The target was the probable ribonuclease VapC32 from Pseudomonadota. Its site combined a hydrophobic patch formed by helices, exposed loops, and a neighboring stretch rich in arginine.

Target sequence: MMLVDSAIWIDHFDGRNTSLQPLLEQDGVLTHPLVITEIALGNLPQRDSTLQILQNLPHIEEASHAEALALLHSQRLDGSGIGCVDLHLLCAVKRRPGTRLWTRDRKLNKAATAMGLAGHPAAA

The starting binder was an antibody Fv: VH: QVQLQQSGAEVMKPGASVKISCKGTGYDFEGYDMEWVKQRPGHGLERIGEIDLFFDTTNYNEKFRGKATFTADKSSKTAYMQLSSLTSEDSAVYYCARGADDDPAMGYWGQGTSVTVSS VL: DVLMTQTPLSLPVSLGDQASISCRSSQSPVDFLVRPYPEWYLQKPGQSPKLLIYKNSNRASGVPDRFSGSGSGTDFTLKISRVEAEDLGVYYCFQMYLGKGTFGGGTKLEIK

Co-folded model of the target and the binder:
Amino acid sequence: MMLVDSAIWIDHFDGRNTSLQPLLEQDGVLTHPLVITEIALGNLPQRDSTLQILQNLPHIEEASHAEALALLHSQRLDGSGIGCVDLHLLCAVKRRPGTRLWTRDRKLNKAATAMGLAGHPAAA
Amino acid sequence: QVQLQQSGAEVMKPGASVKISCKGTGYDFEGYDMEWVKQRPGHGLERIGEIDLFFDTTNYNEKFRGKATFTADKSSKTAYMQLSSLTSEDSAVYYCARGADDDPAMGYWGQGTSVTVSS
Amino acid sequence: DVLMTQTPLSLPVSLGDQASISCRSSQSPVDFLVRPYPEWYLQKPGQSPKLLIYKNSNRASGVPDRFSGSGSGTDFTLKISRVEAEDLGVYYCFQMYLGKGTFGGGTKLEIK
Repeated sequence: MMLVDSAIWIDHFDGRNTSLQPLLEQDGVLTHPLVITEIALGNLPQRDSTLQILQNLPHIEEASHAEALALLHSQRLDGSGIGCVDLHLLCAVKRRPGTRLWTRDRKLNKAATAMGLAGHPAAA
Repeated sequence: QVQLQQSGAEVMKPGASVKISCKGTGYDFEGYDMEWVKQRPGHGLERIGEIDLFFDTTNYNEKFRGKATFTADKSSKTAYMQLSSLTSEDSAVYYCARGADDDPAMGYWGQGTSVTVSS
Repeated sequence: DVLMTQTPLSLPVSLGDQASISCRSSQSPVDFLVRPYPEWYLQKPGQSPKLLIYKNSNRASGVPDRFSGSGSGTDFTLKISRVEAEDLGVYYCFQMYLGKGTFGGGTKLEIK
């Protein structure tokens, strides 16, 4: 299973990503409420239908703020340059065995890689 | 400021190979894909493909698979396209391009590199 | 393979006229959440292409508001409300669909 970052979704909407479609067809994609919110903050063609479809996809279980803060301390993520949403995505993925995070954010991908949580469909 | 500087014009014989460079400055080189586009005289634009510099993956238009090969040197911030087994149909201007700041549409273009294949 | 059909191939105009260029994609947008809206490019003689419109209707930085894009499904249009001399050149539509990027054949905008 793959948790997919908002930037990857946007590339898919624009037809520029080739790897998300096969993963969707295999039921290998998880969503997160914060990822959907980030997508919703942007300009979307066919906005209402797109958001409804994303909300109906399988959701990863969200981490609590306390769990996210504990991960921040245990992994020493202070000063790493990742944001609050990024930390919550890492925490959610860490809680679910067999799940990886697919992101193009350099700092988030660095943190995910150090924790063994980074993924890309072509890297299986 | 974003700039894409391409290597100079090439005159080549049929059957040879040529390597075109595209140096990207003024931005985080590894953060953006590099697109390659062909334009033959009297023909329109034709997309060759792209290299994803973040994941080190390539995607080619099927017409150019086996003809074009994309590489990059991240330390010199330079992308390369190699064309193999040149024929007269490879005579064209070749562009590199990068996505715009807010959209992957090709917002920044190199100046073009002319390749002439003659016997 | 995707084919982008542009019409007309040549569009003679007088300065100040409205111009309209059509683009039709052979790719039906049937894949899950793939919504590839066209881009439009202008290439003036001796220059590299320049992005005009992305995501169907968004103007790129520095593009005048006399340029507008519209359309949906497989049929898209670029309009120029009042043609100026700097608008002359060849216009290309472009669509990226699941990594397959295709330019239209081009429309030459020229003076009558």

Numbering runs sequentially along each chain. Antibody residues are marked heavy or light, and all others belong to the target. The structures and the effects on binding all came from a predictive model, not from measurement. Each trial was built on and compared with the best design so far, called the reference.

The first trial made the change heavy D33N, at a CDR-H1 aspartate that formed a salt bridge with the target's Arg104. The variant was expected to bind on par with the reference, so it was set aside. The asparagine hydrogen-bonded to the same arginine, suggesting that a neutral polar partner could stand in for the charge.

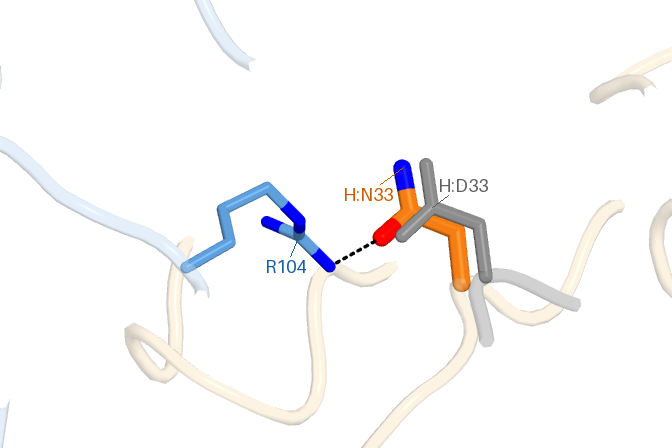
Heavy D33N beside Arg104, with the old side chain in gray, the new one in orange and the target in blue. The close-ups each come from a single predicted structure, whose polar contacts are dashed; the description keeps to bonds found in a majority of the models.

Light G99Y replaced a CDR-L3 glycine whose backbone hydrogen-bonded to that of Gly15. Predicted engagement of the target waned sharply. The model could not place the variant reliably, leaving no new contacts to interpret. A large ring may not have fitted where the two backbones met.

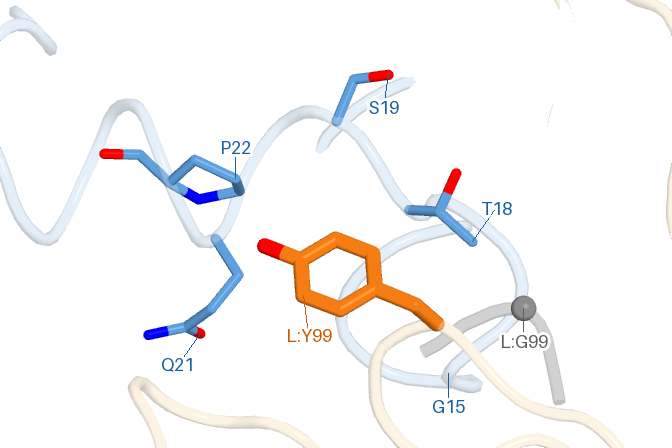
Light G99Y with target residues Gly15, Thr18 and Gln21.

Light P36R changed a CDR-L1 proline that only grazed Phe13 and Asp14. It was predicted to be a major setback, and again no trustworthy arrangement of the complex emerged. Proline restricts the backbone, so it may have been holding the loop in shape for its neighbors.

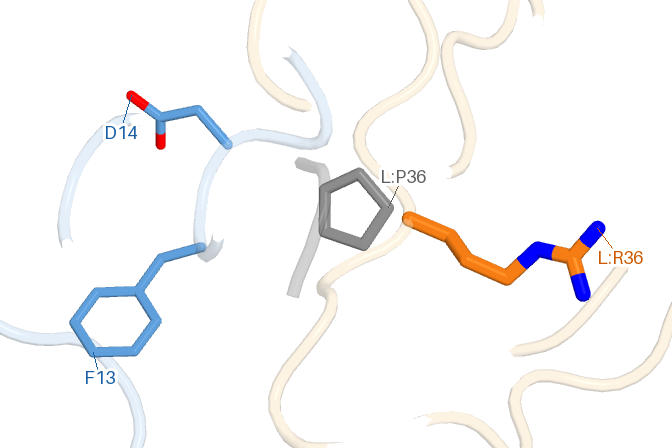
Light P36R near the target's Phe13 and Asp14.

Heavy F55S removed a CDR-H2 ring that rested against Trp102, Arg104 and His120. All told, the variant bound more weakly in the model. The serine found no lasting contact, and the adjacent heavy Phe54 lost its packing with Arg104 and Asn109. The ring probably both covered this surface and braced its neighbor.

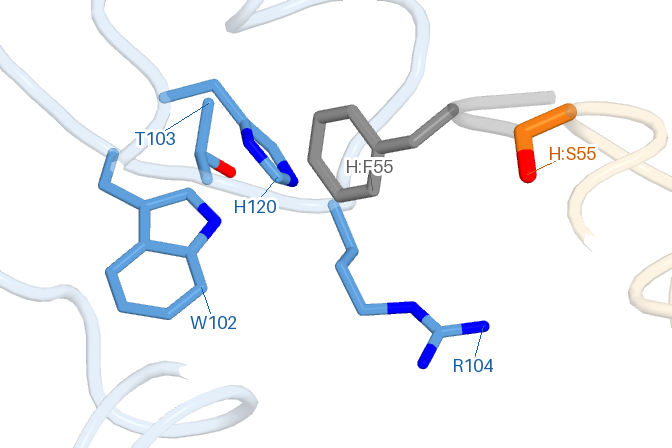
Heavy F55S with the target's Trp102, Arg104 and His120.

Light R35F replaced a CDR-L1 arginine that lay against Gln46, hydrogen-bonded to it, and shared a backbone hydrogen bond with Phe13. When this variant was assessed, its computed binding was stronger, and it became the reference. The phenylalanine kept the backbone bond and packed against Phe13, Pro45 and Gln46, although light Leu98 lost touch with Gln21. Covering the nonpolar rings of Phe13 and Pro45 was apparently worth more than the arginine's hydrogen bond.

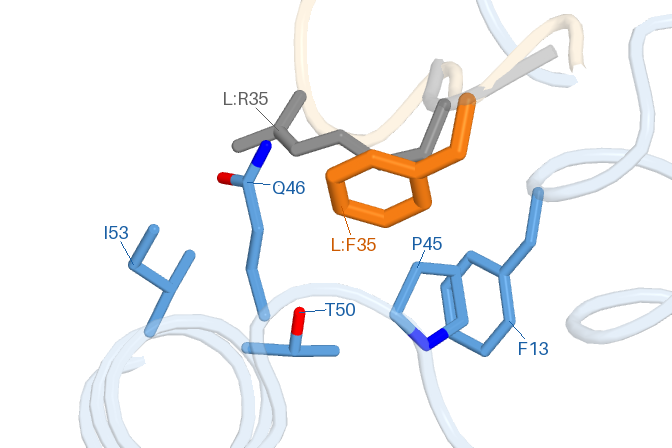
Light R35F among target residues Phe13, Pro45 and Gln46.

In the same loop, light L33W changed a leucine nestled among Phe13, Thr50, Ile53 and Leu54. The variant was expected to bind more weakly than the reference. The tryptophan kept Phe13 and reached Leu24, but gave up the helix carrying Thr50, Ile53 and Leu54. Its broad, flat ring was probably unable to settle where the branched leucine had.

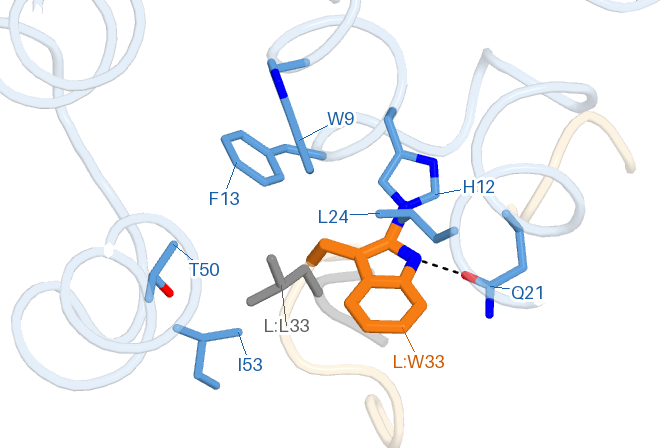
Light L33W with the target's Phe13, Leu24, Thr50 and Ile53.

The next trial paired light F35V with light L98Q. The phenylalanine had covered Phe13, Pro45 and Gln46, while the CDR-L3 leucine had made a backbone hydrogen bond to Gly15. Modelled engagement of the target weakened. Both positions kept their backbone bonds, but the valine reproduced none of the ring's packing. Elsewhere, light Phe32 gained a backbone bond to Gln21, and heavy Pro104 lost its own to Arg16. The missing ring was a plausible cause, though the changes were not tested apart.

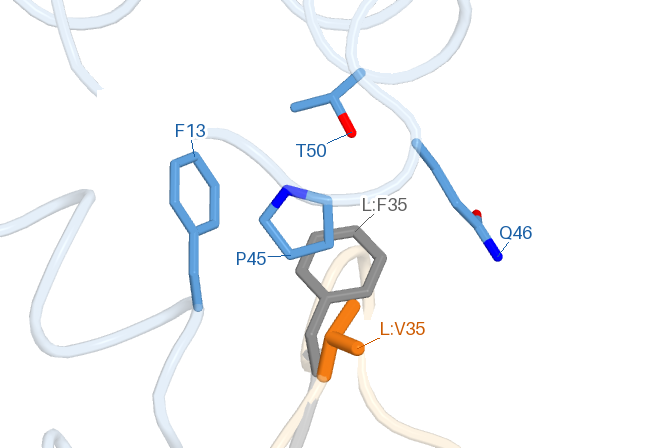
Light F35V with target residues Phe13, Pro45 and Gln46.

Light Y37W enlarged a CDR-L1 tyrosine that leaned on Pro45. By prediction it was a wash, and the tyrosine stayed. The tryptophan only brushed Pro45, while light Leu98 regained Gln21. Either the tyrosine's contact mattered little or the two shifts offset each other.

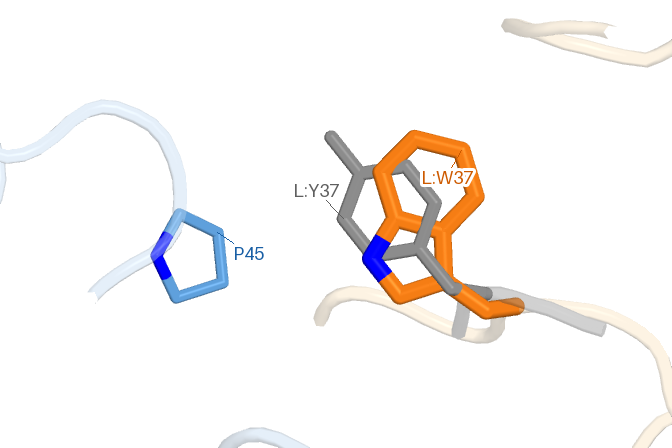
Light Y37W beside the target's Pro45.

Heavy A105G took the methyl group from a CDR-H3 alanine in marginal contact with Arg16. Overall, the variant was predicted to bind more strongly, and the change joined light R35F in the reference. The glycine made equally little contact, but heavy Asp103 no longer sat close to the like-charged Asp14, and heavy Pro104 lost its backbone bond to Arg16. A more flexible loop may have relieved enough repulsion to outweigh that loss.

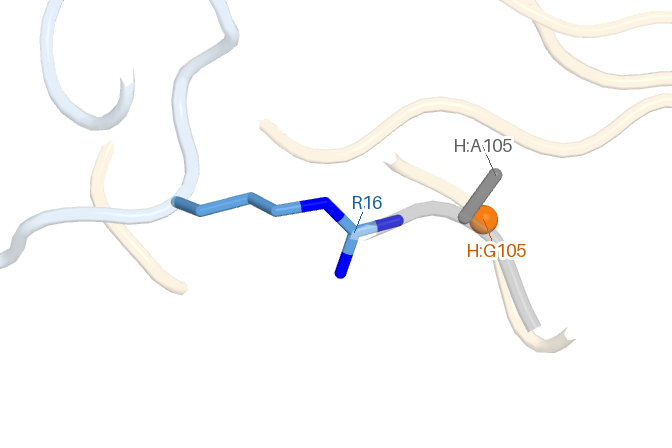
Heavy A105G near the target's Arg16.

Heavy G31A and heavy D33N were then tried together in CDR-H1, where the glycine skimmed Arg104 and Arg106 and the aspartate formed its salt bridge with Arg104. The binding computed for this pair was stronger than the reference's, and both changes were carried forward. The alanine's backbone now hydrogen-bonded to Arg104, as did the asparagine. Since D33N alone had been neutral in an earlier background, the alanine may have helped by steadying the loop, though the two could also have cooperated.

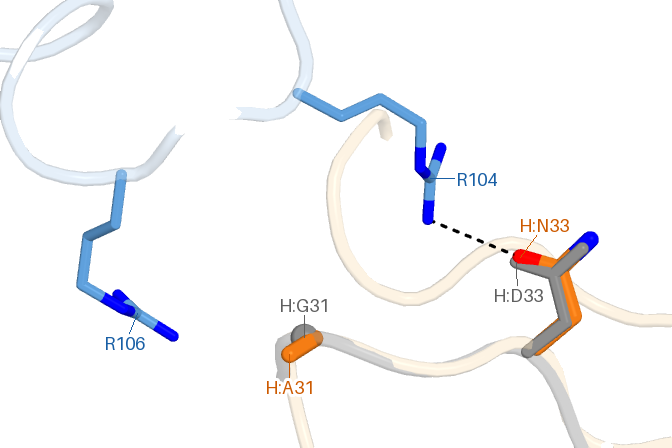
Heavy G31A and D33N with the target's Arg104 and Arg106.

Heavy F54P replaced a CDR-H2 phenylalanine lying across Arg104, Arg106 and Asn109. Far weaker binding was expected of this variant. The proline scarcely reached Arg104, heavy Ala31 lost its bond to that residue, and light Leu98 slipped off Gln21. Aromatic rings pack well against arginine, and proline probably both removed that surface and distorted the loop.

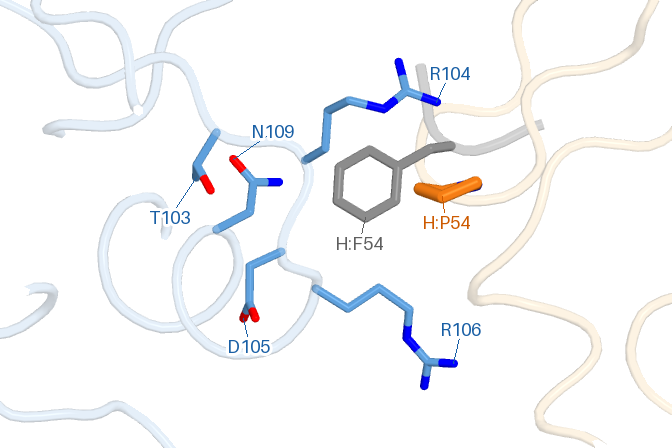
Heavy F54P with target residues Arg104, Arg106 and Asn109.

Light L33Y returned to the leucine seated among Phe13, Thr50, Ile53 and Leu54. Engagement of the target waned in the prediction. The tyrosine touched His12, Phe13, Leu24 and Ile53, and among other shifts light Phe32 lost its backbone bond to His12. Like tryptophan, it missed Thr50 and Leu54, suggesting that this hollow suited an aliphatic shape better than a large ring.

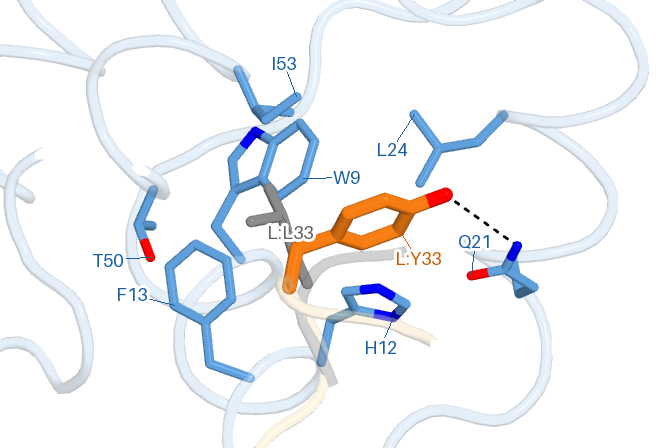
Light L33Y with the target's His12, Phe13, Leu24 and Ile53.

Light M96S shortened a CDR-L3 methionine that lay against Gly15 and Arg16. The change was predicted to be an even trade and was not kept. The serine hydrogen-bonded to the backbone of Gly15, as did the backbone of light Tyr97. Heavy Asn59 also picked up Thr18, while heavy Pro104 let go of Asp14. The new contacts seemed to balance the lost packing.

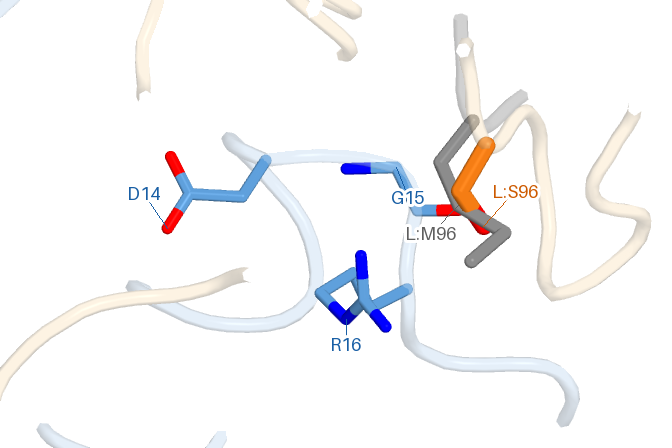
Light M96S beside target residues Asp14, Gly15 and Arg16.

Heavy Y32K changed a CDR-H1 tyrosine that had no consistent contact with the target. On balance, modelled binding was about the same, and the reference stood. The lysine found no partner on the target either, which probably explained the tolerance. Heavy Glu30 gained a salt bridge with Arg106, without evident net benefit.

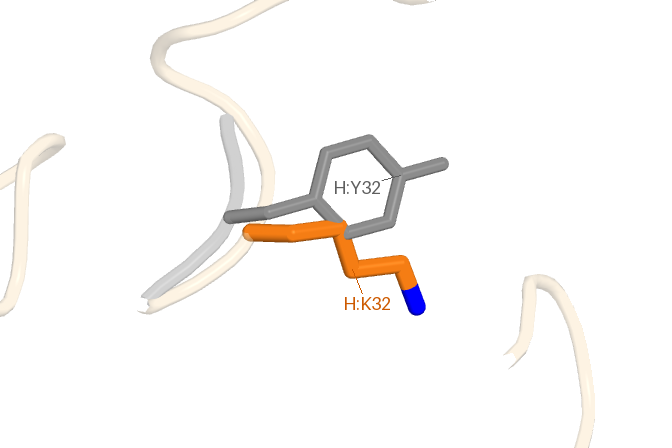
Heavy Y32K, with no target residue near enough to be drawn.

Heavy D52Y replaced the CDR-H2 aspartate that formed a salt bridge with Arg104. Assessed against the reference, this variant's predicted binding was far weaker. The tyrosine merely grazed Arg16 and Thr18. Heavy Ala31 and heavy Asn33 both lost their bonds to Arg104, and light Phe32 came away from Leu57. Losing the charge, adding bulk, or both had apparently broken up the network around that arginine.

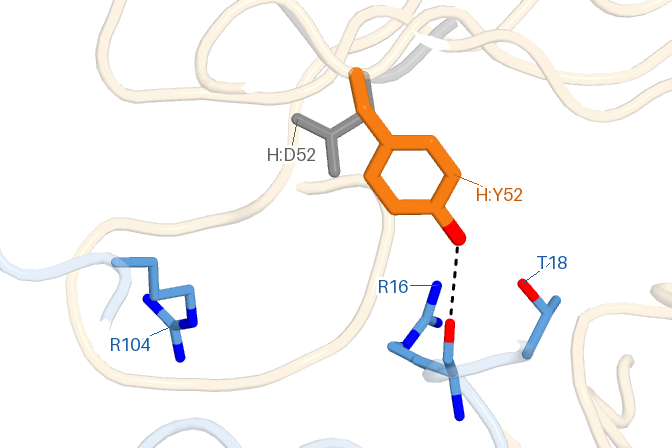
Heavy D52Y with the target's Arg16, Thr18 and Arg104.

Another trial combined light L33I and light G99S, changing the leucine against Phe13, Thr50, Ile53 and Leu54 and the glycine bonded to the Gly15 backbone. Computed engagement of the target fell steeply. The local contacts did not explain it: both residues kept their partners, the isoleucine added Trp9, and the serine added a bond to the Arg16 backbone. Elsewhere, heavy Ala31 lost its bond to Arg104 and light Met96 its packing on Gly15. A need for glycine would fit the light G99Y result, but neither change was isolated.

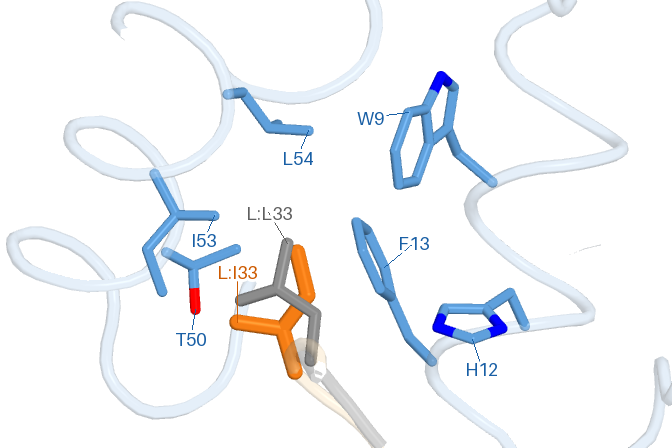
Light L33I among target residues Trp9, Phe13, Thr50, Ile53 and Leu54.

Light F35R put the original arginine back in place of the ring covering Phe13, Pro45 and Gln46. It was a predicted setback. The arginine recovered its hydrogen bond to Gln46 but gave up the packing with Phe13 and Pro45. Along with the valine variant, this supported the inference that the position benefited from a broad nonpolar surface.

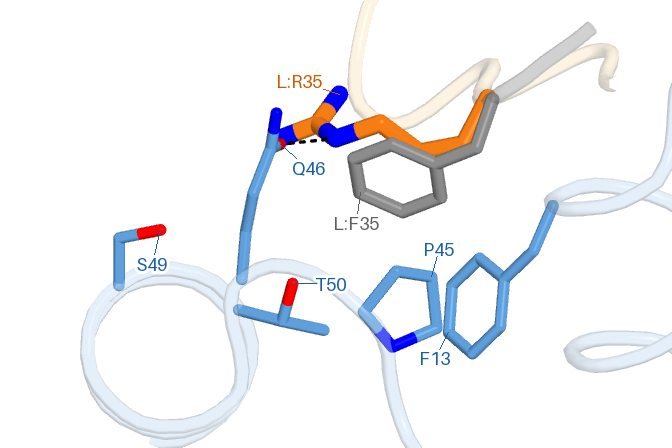
Light F35R with the target's Phe13, Pro45 and Gln46.

The best design overall carried light R35F and heavy G31A, D33N and A105G. Its interface was modelled with confidence, and its predicted binding was far better than that of the starting antibody.

Final design: VH: QVQLQQSGAEVMKPGASVKISCKGTGYDFEAYNMEWVKQRPGHGLERIGEIDLFFDTTNYNEKFRGKATFTADKSSKTAYMQLSSLTSEDSAVYYCARGADDDPGMGYWGQGTSVTVSS VL: DVLMTQTPLSLPVSLGDQASISCRSSQSPVDFLVFPYPEWYLQKPGQSPKLLIYKNSNRASGVPDRFSGSGSGTDFTLKISRVEAEDLGVYYCFQMYLGKGTFGGGTKLEIK

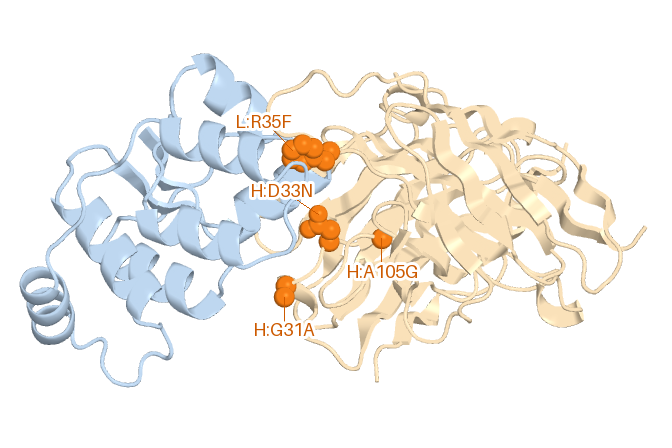
The whole final complex, with the target in pale blue, the binder in pale orange and side chains that differ from the start as orange spheres.

Taken together, the predictions favored a binder that covered the target's hydrophobic patch with CDR-L1. That meant a leucine at light 33 reaching Thr50, Ile53 and Leu54, a phenylalanine at light 35 over Phe13 and Pro45, and a proline at light 36, presumably for loop shape. Around Arg104, they favored aromatic rings at heavy 54 and 55, an aspartate at heavy 52, and alanine at heavy 31 together with a hydrogen-bonding side chain at heavy 33. Along the loop from Asp14 to Arg16, glycine was preferred at light 99 and heavy 105. The salt bridges there, from heavy Glu35 and light Glu39 to Arg16 and from light Lys55 to Asp14, were present in the final design but went untested.

Heavy 32, light 37 and light 96 each tolerated the substitution tried. What the predictions argued against was a large aromatic at light 33 or heavy 52, removing the rings that covered the target, and treating a loop glycine or proline as expendable because it made little side-chain contact.